# Substitutions at the interface of a nanobody and the toxin RelE

The target was the addiction module toxin RelE from an unclassified Quinella: MQIIPTKKFNDDVEFYIRKKKFLKIHADIKTVTDELEKGNFVGDRLEGLDLPENTAAYKVLVANSSANVGKSHGFRLIYYLAIADEIYLLAIYSKKDDIRVVSDKRIEQLIEILLRPEEE

The starting binder was a nanobody (VHH) of 120 residues: QVQLQESGGGLVQAGGSLRLSCAASGSTSTIFITGWYRQAPGKEREFVAGINYLDITKYADSVKGRFTISRDNDTVYLQMNSLKPEDTAVYYCAATTSGGSTFGGPMDYWGQGTQVTVSS

Co-folded model of the target and the binder:
């Protein structure tokens, strides 16, 4: 499995490091990516999305070690299982940040960006 | 801010091995990618290998299978095996704290460089 953090995902991470001072967020994310590298697709599959055939999106609960909170009050990590054993990390948000919650429509948009060919 | 210090360069015979180290200090929790670059006399600086905060790695084609990048806390290593005369260069450690960065892309912080010389 190849794991690819997207620009949006890394922008989210940077926000939590710089603005919220969650300096342990890299380690929190790695608890998920270690499972994904083994082929364990942790979290809940998101239903009702308009996705390419044989692909899926997931939401996984992640502890926020910097804030000393467990998975239920920690982060939500959205990832996309694409064809060819690629996993894209799409977004991460803290449950306490209502404004940063990622909608189904936004998830579809993020996936569409990934599927767009890079052209000059 | 981030400071980078390379070590481990030197003179080695073709077919030999060297291990470079890059010790990071300062605001190291903000680093997204640490990379190794090299520059031979009269040539442009080129990407060699990188490792991100998830321990995902990327290598230039010219070094795949011979070089291995790894990370232990705030120190990133480049194990260089089966060295060839064309590997002779000044090797630079670099890091970025930008979430939008890519492997082989622009870097925010640079070390002073360490000379690697591979004799025939």
């Amino acid at each position: 499995m190849q794991i690819i953090p997207t620009k949006k995902f890394n922008d989210d991470v940077e926000f939590y490091i710089r603005k919220k001072k969650f300096l342990k967020i890299h380690a929190d994310i790695k608890t998920v990516t270690d499972e994904l590298e083994k082929g364990n697709f942790v979290g809940d599959r998101l239903e009702g999305l308009d996705l390419p055939e044989n692909t899926a999106a997931y939401k996984v609960l992640v502890a926020n070690s910097s804030a000393n909170v467990g998975k239920s009050h920690g982060f939500r990590l959205i990832y996309y299982l694409a064809i060819a054993d690629e996993i894209y990390l799409l977004a991460i948000y803290s449950k306490k940040d209502d404004i940063r919650v990622v909608s189904d429509k936004r998830i579809e948009q993020l996936i569409e960006i990934l599927l767009r060919p890079e052209e000059e | 801010q981030v400071q980078l210090q390379e070590s481990g360069g030197g003179l080695v015979q073709a077919g030999g091995s060297l291990r470079l180290s890059c010790a990071a200090s300062g605001s190291t929790s903000t680093i997204f990618i640490t990379g190794w670059y090299r520059q031979a006399p009269g040539k442009e600086r080129e990407f060699v290998a990188g490792i991100n905060y998830l321990d995902i790695t990327k290598y230039a084609d010219s070094v795949k299978g011979r070089f291995t990048i790894s990370r232990d806390n705030d120190t990133v290593y480049l194990q260089m095996n089966s060295l060839k005369p064309e590997d002779t260069a000044v090797y630079y450690c670099a890091a970025t704290t930008s979430g939008g960065s890519t492997f082989g892309g622009p870097m925010d912080y640079w070390g002073q460089g360490t000379q690697v010389t591979v004799s025939s």

The site was largely helical. One stretch of the target presented K7, N10, D11, V13, E14, I17 and R18, and another H26, I29 and K30, while a strand supplied I3 and P5. In the starting model, the binder's CDR1 lay against the first stretch, CDR3 hydrogen-bonded to it, and CDR2 reached across to the second stretch and the strand, with binder D55 forming a salt bridge to target K30.

Residues are numbered sequentially along each chain, not by an antibody scheme. All structures were predicted, and each substitution's effect was judged from the modelled interface rather than measured.

## Round 1: L54W

L54W, in CDR2, was predicted to destabilize the complex severely. The leucine had rested against target P5, I29 and T33, whereas the tryptophan variant could not be placed reliably on the target. The indole was probably too large for this mostly nonpolar patch.

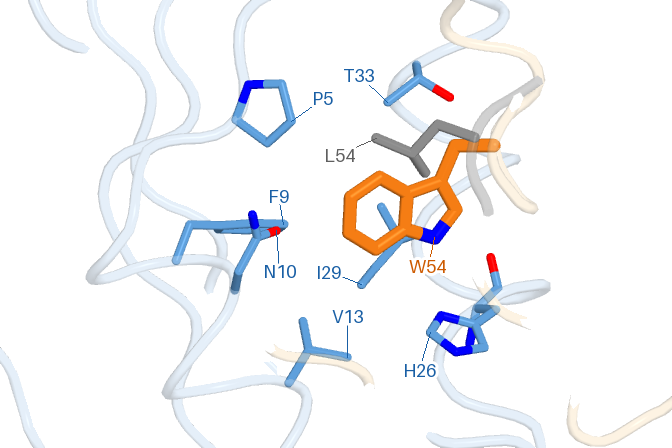
Binder L54W, with the old side chain in gray, the new in orange, and target residues including P5, I29 and T33 in blue. Dashes in these pictures mark polar contacts in a single prediction; the discussion ignores those that don't recur across predictions.

## Round 2: G100K

G100K, in CDR3, left predicted affinity about the same and was not kept. Like the glycine, the lysine only grazed target D11, and no salt bridge appeared despite their opposite charges.

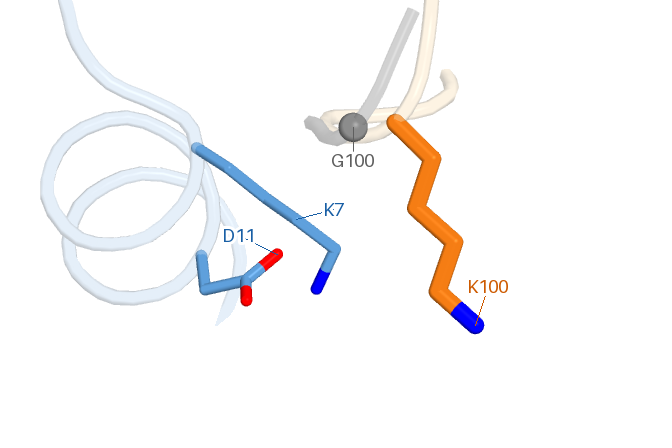
Binder G100K with target K7 and D11.

## Round 3: L54F

With L54F, predicted affinity fell sharply. Leucine's fit against target P5, I29 and T33 gave way to an uncertain binding mode. Phenylalanine is also hydrophobic, so the difficulty more likely lay in the size and shape of its rigid ring.

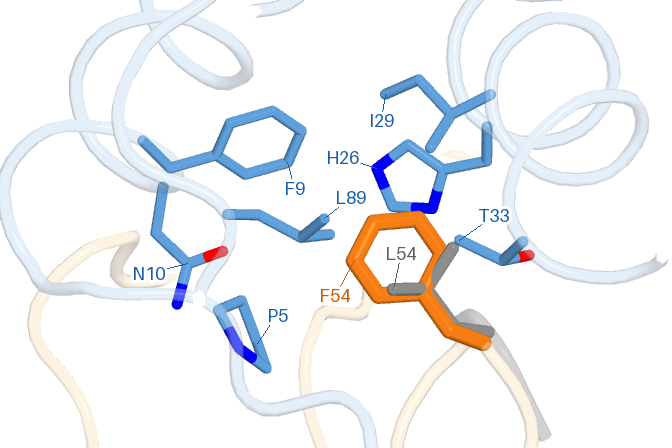
Binder L54F among target P5, F9, I29, T33 and L89.

## Round 4: G99L

The CDR3 substitution G99L had a strongly negative predicted effect. The glycine backbone had hydrogen-bonded to target N10 and E14, but with leucine no dependable arrangement emerged. A bulky nonpolar group may have kept the loop from approaching these polar residues.

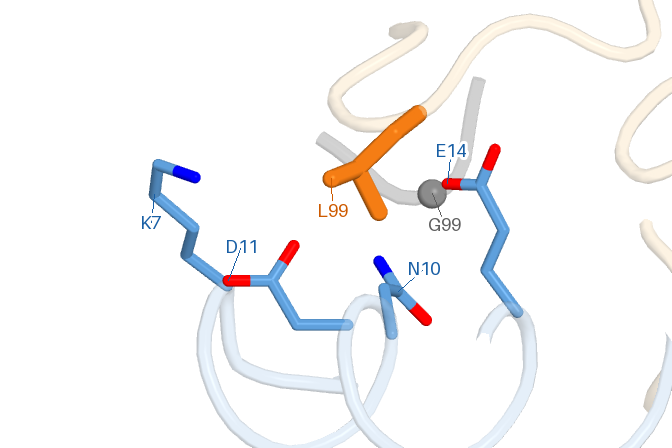
Binder G99L beside target K7, N10, D11 and E14.

## Round 5: G99I

G99I underperformed the starting design by a wide margin in silico. The binder's placement became doubtful, and with it the backbone hydrogen bonds to target N10 and E14. Like leucine, isoleucine presumably crowded a polar surface to which its side chain could offer no hydrogen bond.

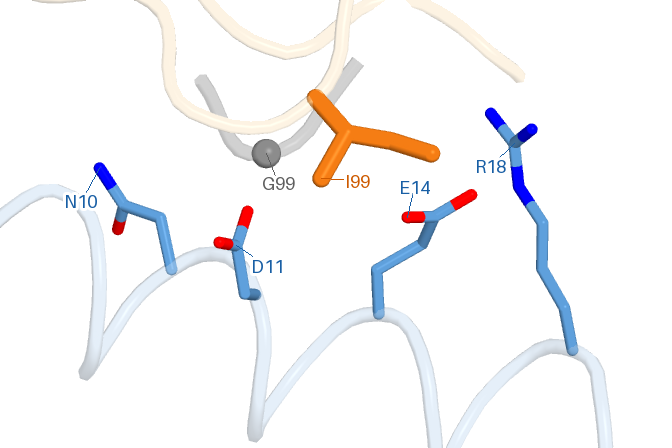
Binder G99I with target N10, D11, E14 and R18.

## Round 6: G100S

G100S made no appreciable difference to predicted binding and was set aside. A glancing contact with target D11 was exchanged for an equally faint one with E14. Elsewhere, binder S29 gained a backbone hydrogen bond to target H26, without evident benefit.

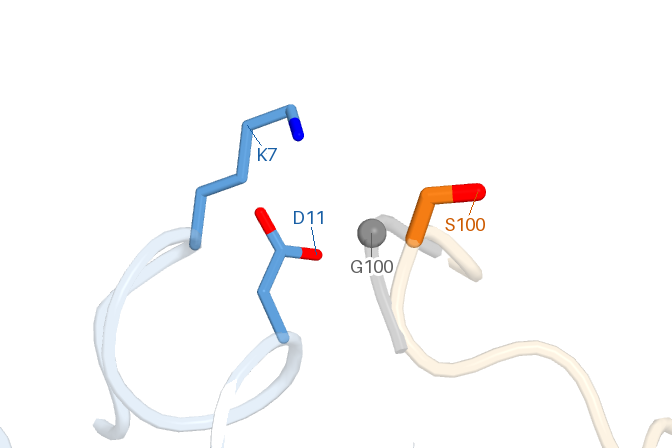
Binder G100S near target K7 and D11.

## Round 7: Y53G

The Y53G variant, altered in CDR2, was predicted to bind far worse. The tyrosine had hydrogen-bonded to target N10 and leaned on H26, and without it the model found no convincing complex. Glycine removes both ring and hydroxyl, and may also have loosened the loop.

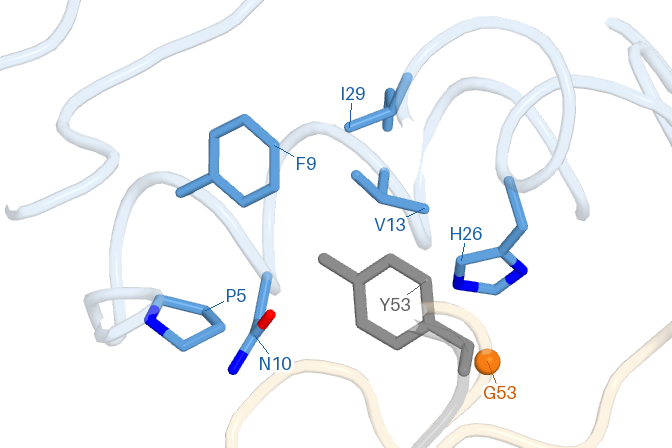
Binder Y53G with target residues including N10, V13 and H26.

## Round 8: I31D

Predicted affinity fell steeply with I31D, in CDR1. The isoleucine had only brushed target H26, yet the aspartate variant had no well-defined position on the target. So slight a contact does not explain the loss, although the isoleucine may have supported the shape of its own loop.

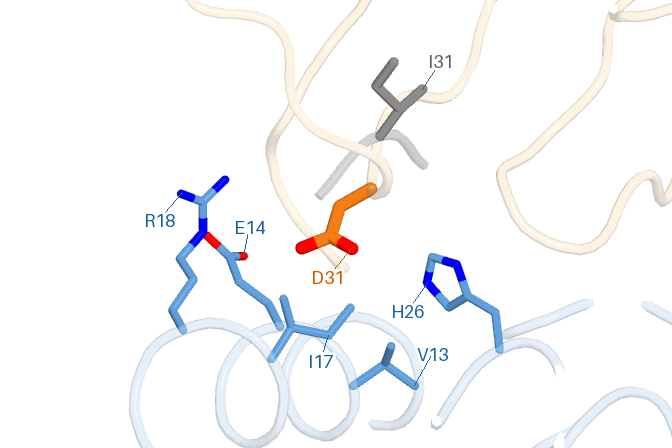
Binder I31D with target V13, E14, I17, R18 and H26.

## Round 9: Y53D

Y53D was predicted to destabilize the complex greatly. Tyrosine's contacts with target N10 and H26 again gave way to an unreliable model. Aspartate can accept hydrogen bonds but is short and charged, and together with Y53G it suggested a need for the ring's reach and surface.

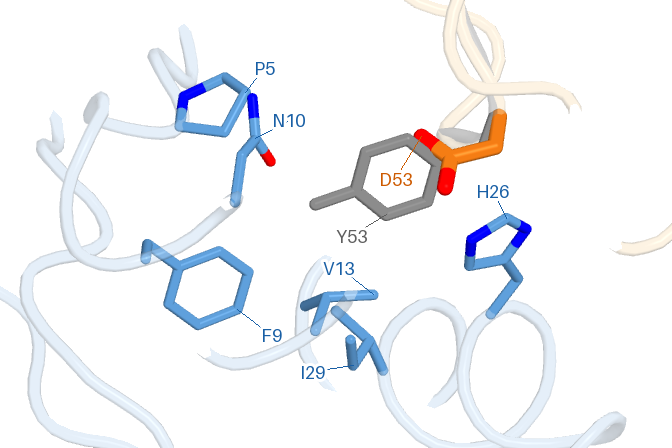
Binder Y53D, with the two designs superposed, near target N10, V13 and H26.

## Round 10: L54P

The predicted effect of L54P was strongly negative. No credible interface replaced the one in which leucine met target P5, I29 and T33. Proline is shorter and constrains the backbone, and since larger rings had also fared poorly, the patch appeared to suit a flexible aliphatic chain of intermediate size.

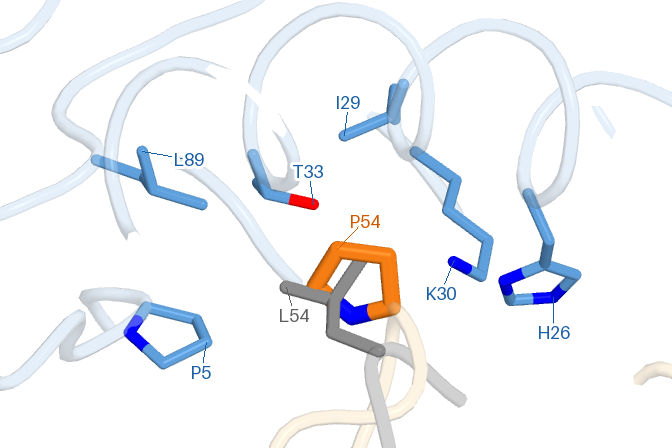
Binder L54P among target P5, H26, I29, K30 and T33.

## Round 11: G99S

G99S was predicted to stabilize the complex, and the variant replaced the starting design as the running best. Serine kept the backbone hydrogen bond to target N10 and lost that to E14, but it settled against N10 and D11 and hydrogen-bonded to D11. Unlike leucine or isoleucine, it seemed both small enough to fit and polar enough to engage this face of the helix.

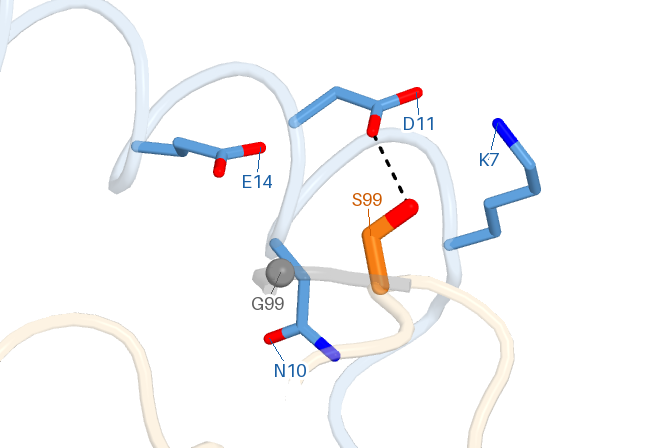
Binder G99S beside target K7, N10, D11 and E14.

## Round 12: G100N

Added to the G99S design, G100N was essentially neutral in silico and was not carried forward. Asparagine lay against target K7, which glycine had scarcely reached, and binder T30 gained contact with target R18. Touching these long, flexible side chains apparently added little.

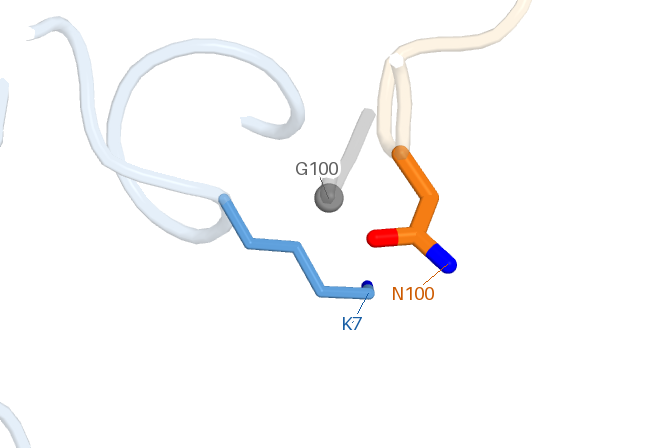
Binder G100N with target K7.

## Round 13: F32N

With F32N, in CDR1, the binder was predicted to bind much worse than the running best. The phenylalanine had rested on target N10, whereas the asparagine variant could not be positioned with any certainty. A small amide probably could not replace the ring's broad packing surface, even opposite a polar residue.

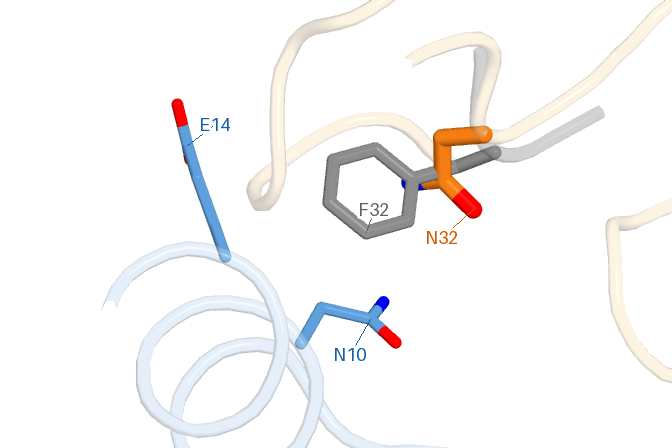
Binder F32N with target N10 and E14.

## Round 14: S29P

Predicted affinity rose with the CDR1 substitution S29P, which joined G99S in the running best. The serine had made only marginal contact with target I17, and the proline had no consistent partner on the target. The contacts shifted in CDR2 instead: binder Y53 exchanged target H26 for V13, and binder L54 picked up H26. The benefit was therefore probably indirect, perhaps from a stiffer CDR1 that altered how the binder sat.

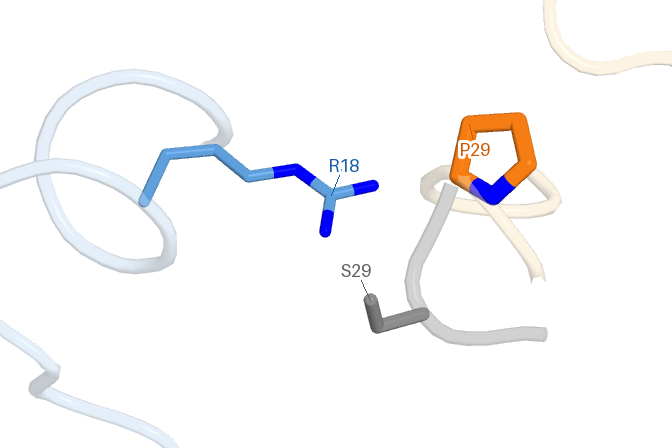
Binder S29P, with the two designs superposed, near target R18.

## Round 15: I56W

I56W, in CDR2, substantially underperformed the running best in silico. Isoleucine had touched target I3, while tryptophan also reached Q2 and E37 and hydrogen-bonded to E37. Meanwhile, target H26 passed from binder L54 back to Y53. The added contacts do not account for the loss, but the larger ring may have pushed CDR2 out of a more favorable seating.

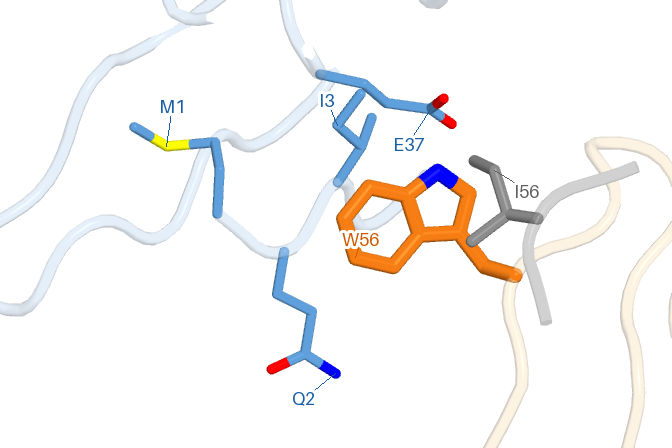
Binder I56W with target M1, Q2, I3 and E37.

## Round 16: G100E

Predicted affinity held roughly steady with G100E, leaving the running best unchanged. Glutamate made fuller contact with target K7 than glycine had, though without a salt bridge. Positive, uncharged and negative side chains had now behaved alike here, suggesting a peripheral position.

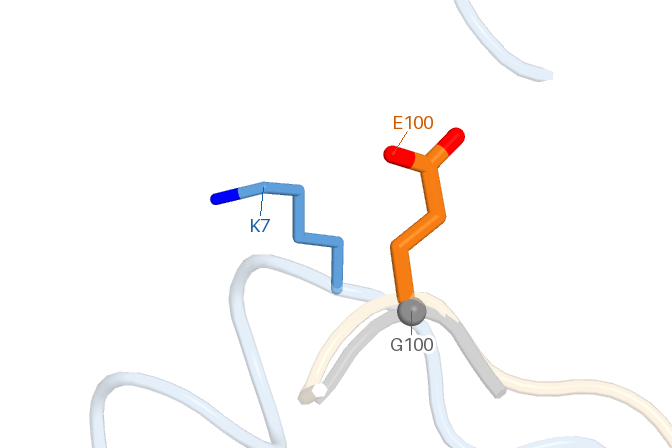
Binder G100E beside target K7.

## Round 17: F32N

F32N, this time made in the S29P+G99S design, was again predicted to destabilize the complex severely. The ring had lain against target N10 and E14, and its replacement left the binding mode unresolved. The nearby proline evidently did not make the phenylalanine dispensable.

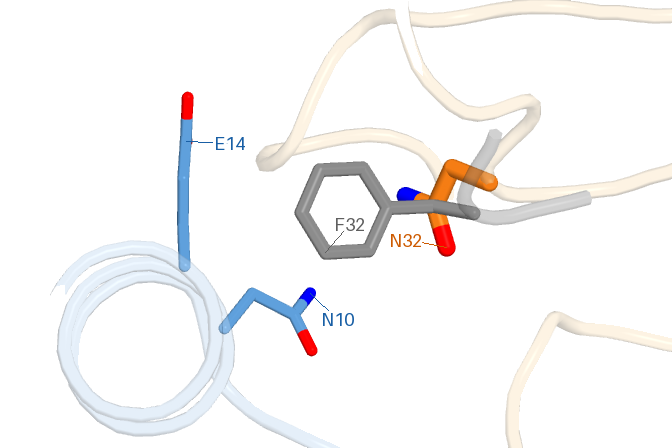
Binder F32N near target N10 and E14.

## Round 18: S99G

The reversion S99G had a large negative predicted effect, so the serine stayed. Glycine retained the backbone hydrogen bond to target N10 but lost the packing there and the hydrogen bond to D11. Binder F32 also parted from target E14, binder L54 left target H26, and binder Y53 moved from target V13 back to H26. The serine thus seemed to help position all three loops.

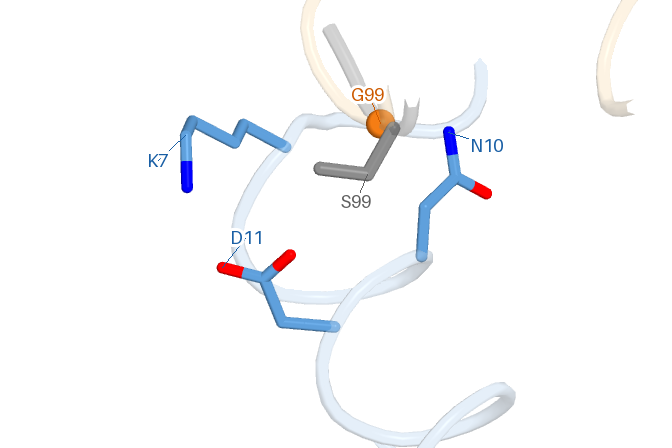
Binder S99G with target K7, N10 and D11.

## Round 19: T30I

The T30I variant, altered in CDR1, was predicted to bind better and became the running best. Threonine had only skimmed target E14 and I17, whereas isoleucine nestled against both, although binder F32 lost its contact with E14. The larger, nonpolar side chain plausibly made a better match for I17 and the aliphatic portion of E14.

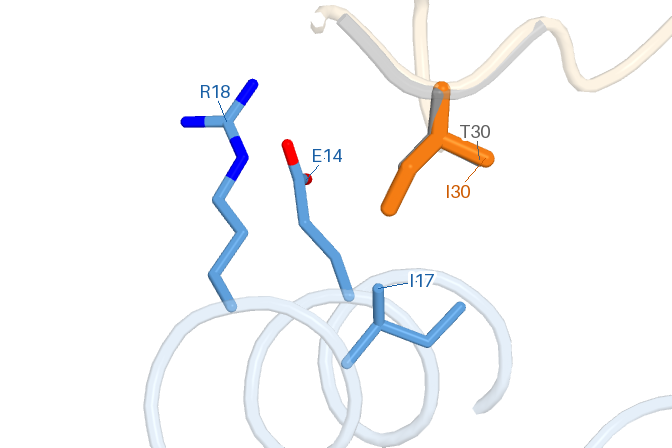
Binder T30I with target E14, I17 and R18.

## The final design: S29P+T30I+G99S

The best design overall carried S29P+T30I+G99S, had a confidently modelled interface, and was predicted to bind far better than the starting nanobody.

Its sequence was: QVQLQESGGGLVQAGGSLRLSCAASGSTPIIFITGWYRQAPGKEREFVAGINYLDITKYADSVKGRFTISRDNDTVYLQMNSLKPEDTAVYYCAATTSSGSTFGGPMDYWGQGTQVTVSS

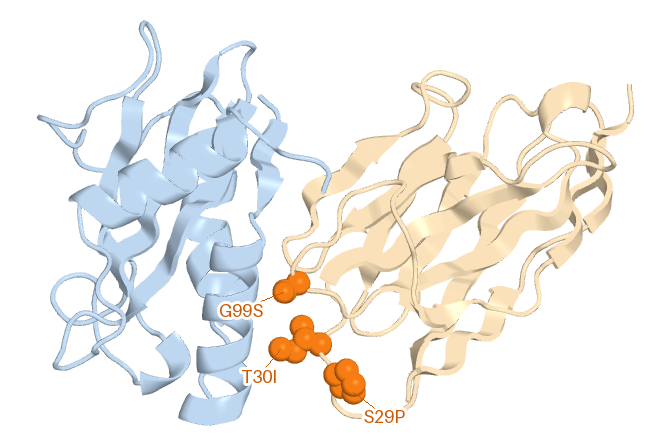
The whole final complex, with the target in pale blue, the binder in pale orange, and the side chains of S29P+T30I+G99S as orange spheres.

## What this target wants from a binder

The predictions favored an interface organized around target N10, which binder F32, Y53 and S99 all contacted. They preferred the aromatic residues at binder positions 32 and 53 to the smaller ones tried, and at position 99 a small hydroxyl-bearing side chain able to hydrogen-bond to target D11.

Around this center they favored medium-sized aliphatic side chains: binder I30 against target E14 and I17, binder L54 against target H26 and I29, and binder I56 against target I3. Proline was preferred at binder position 29, possibly for its effect on loop shape. Binder D55 kept its salt bridge to target K30 but was never varied, and none of the substitutions at binder position 100 made an appreciable difference.

In the binder, the predictions argued against aromatic rings or proline at position 54, tryptophan at 56, bulky hydrophobic residues at 99, aspartate at 31, and loss of the ring at 32 or 53. Extra contacts alone did not ensure higher predicted affinity, which appeared to depend more on matching each side chain's size and polarity to its part of the site.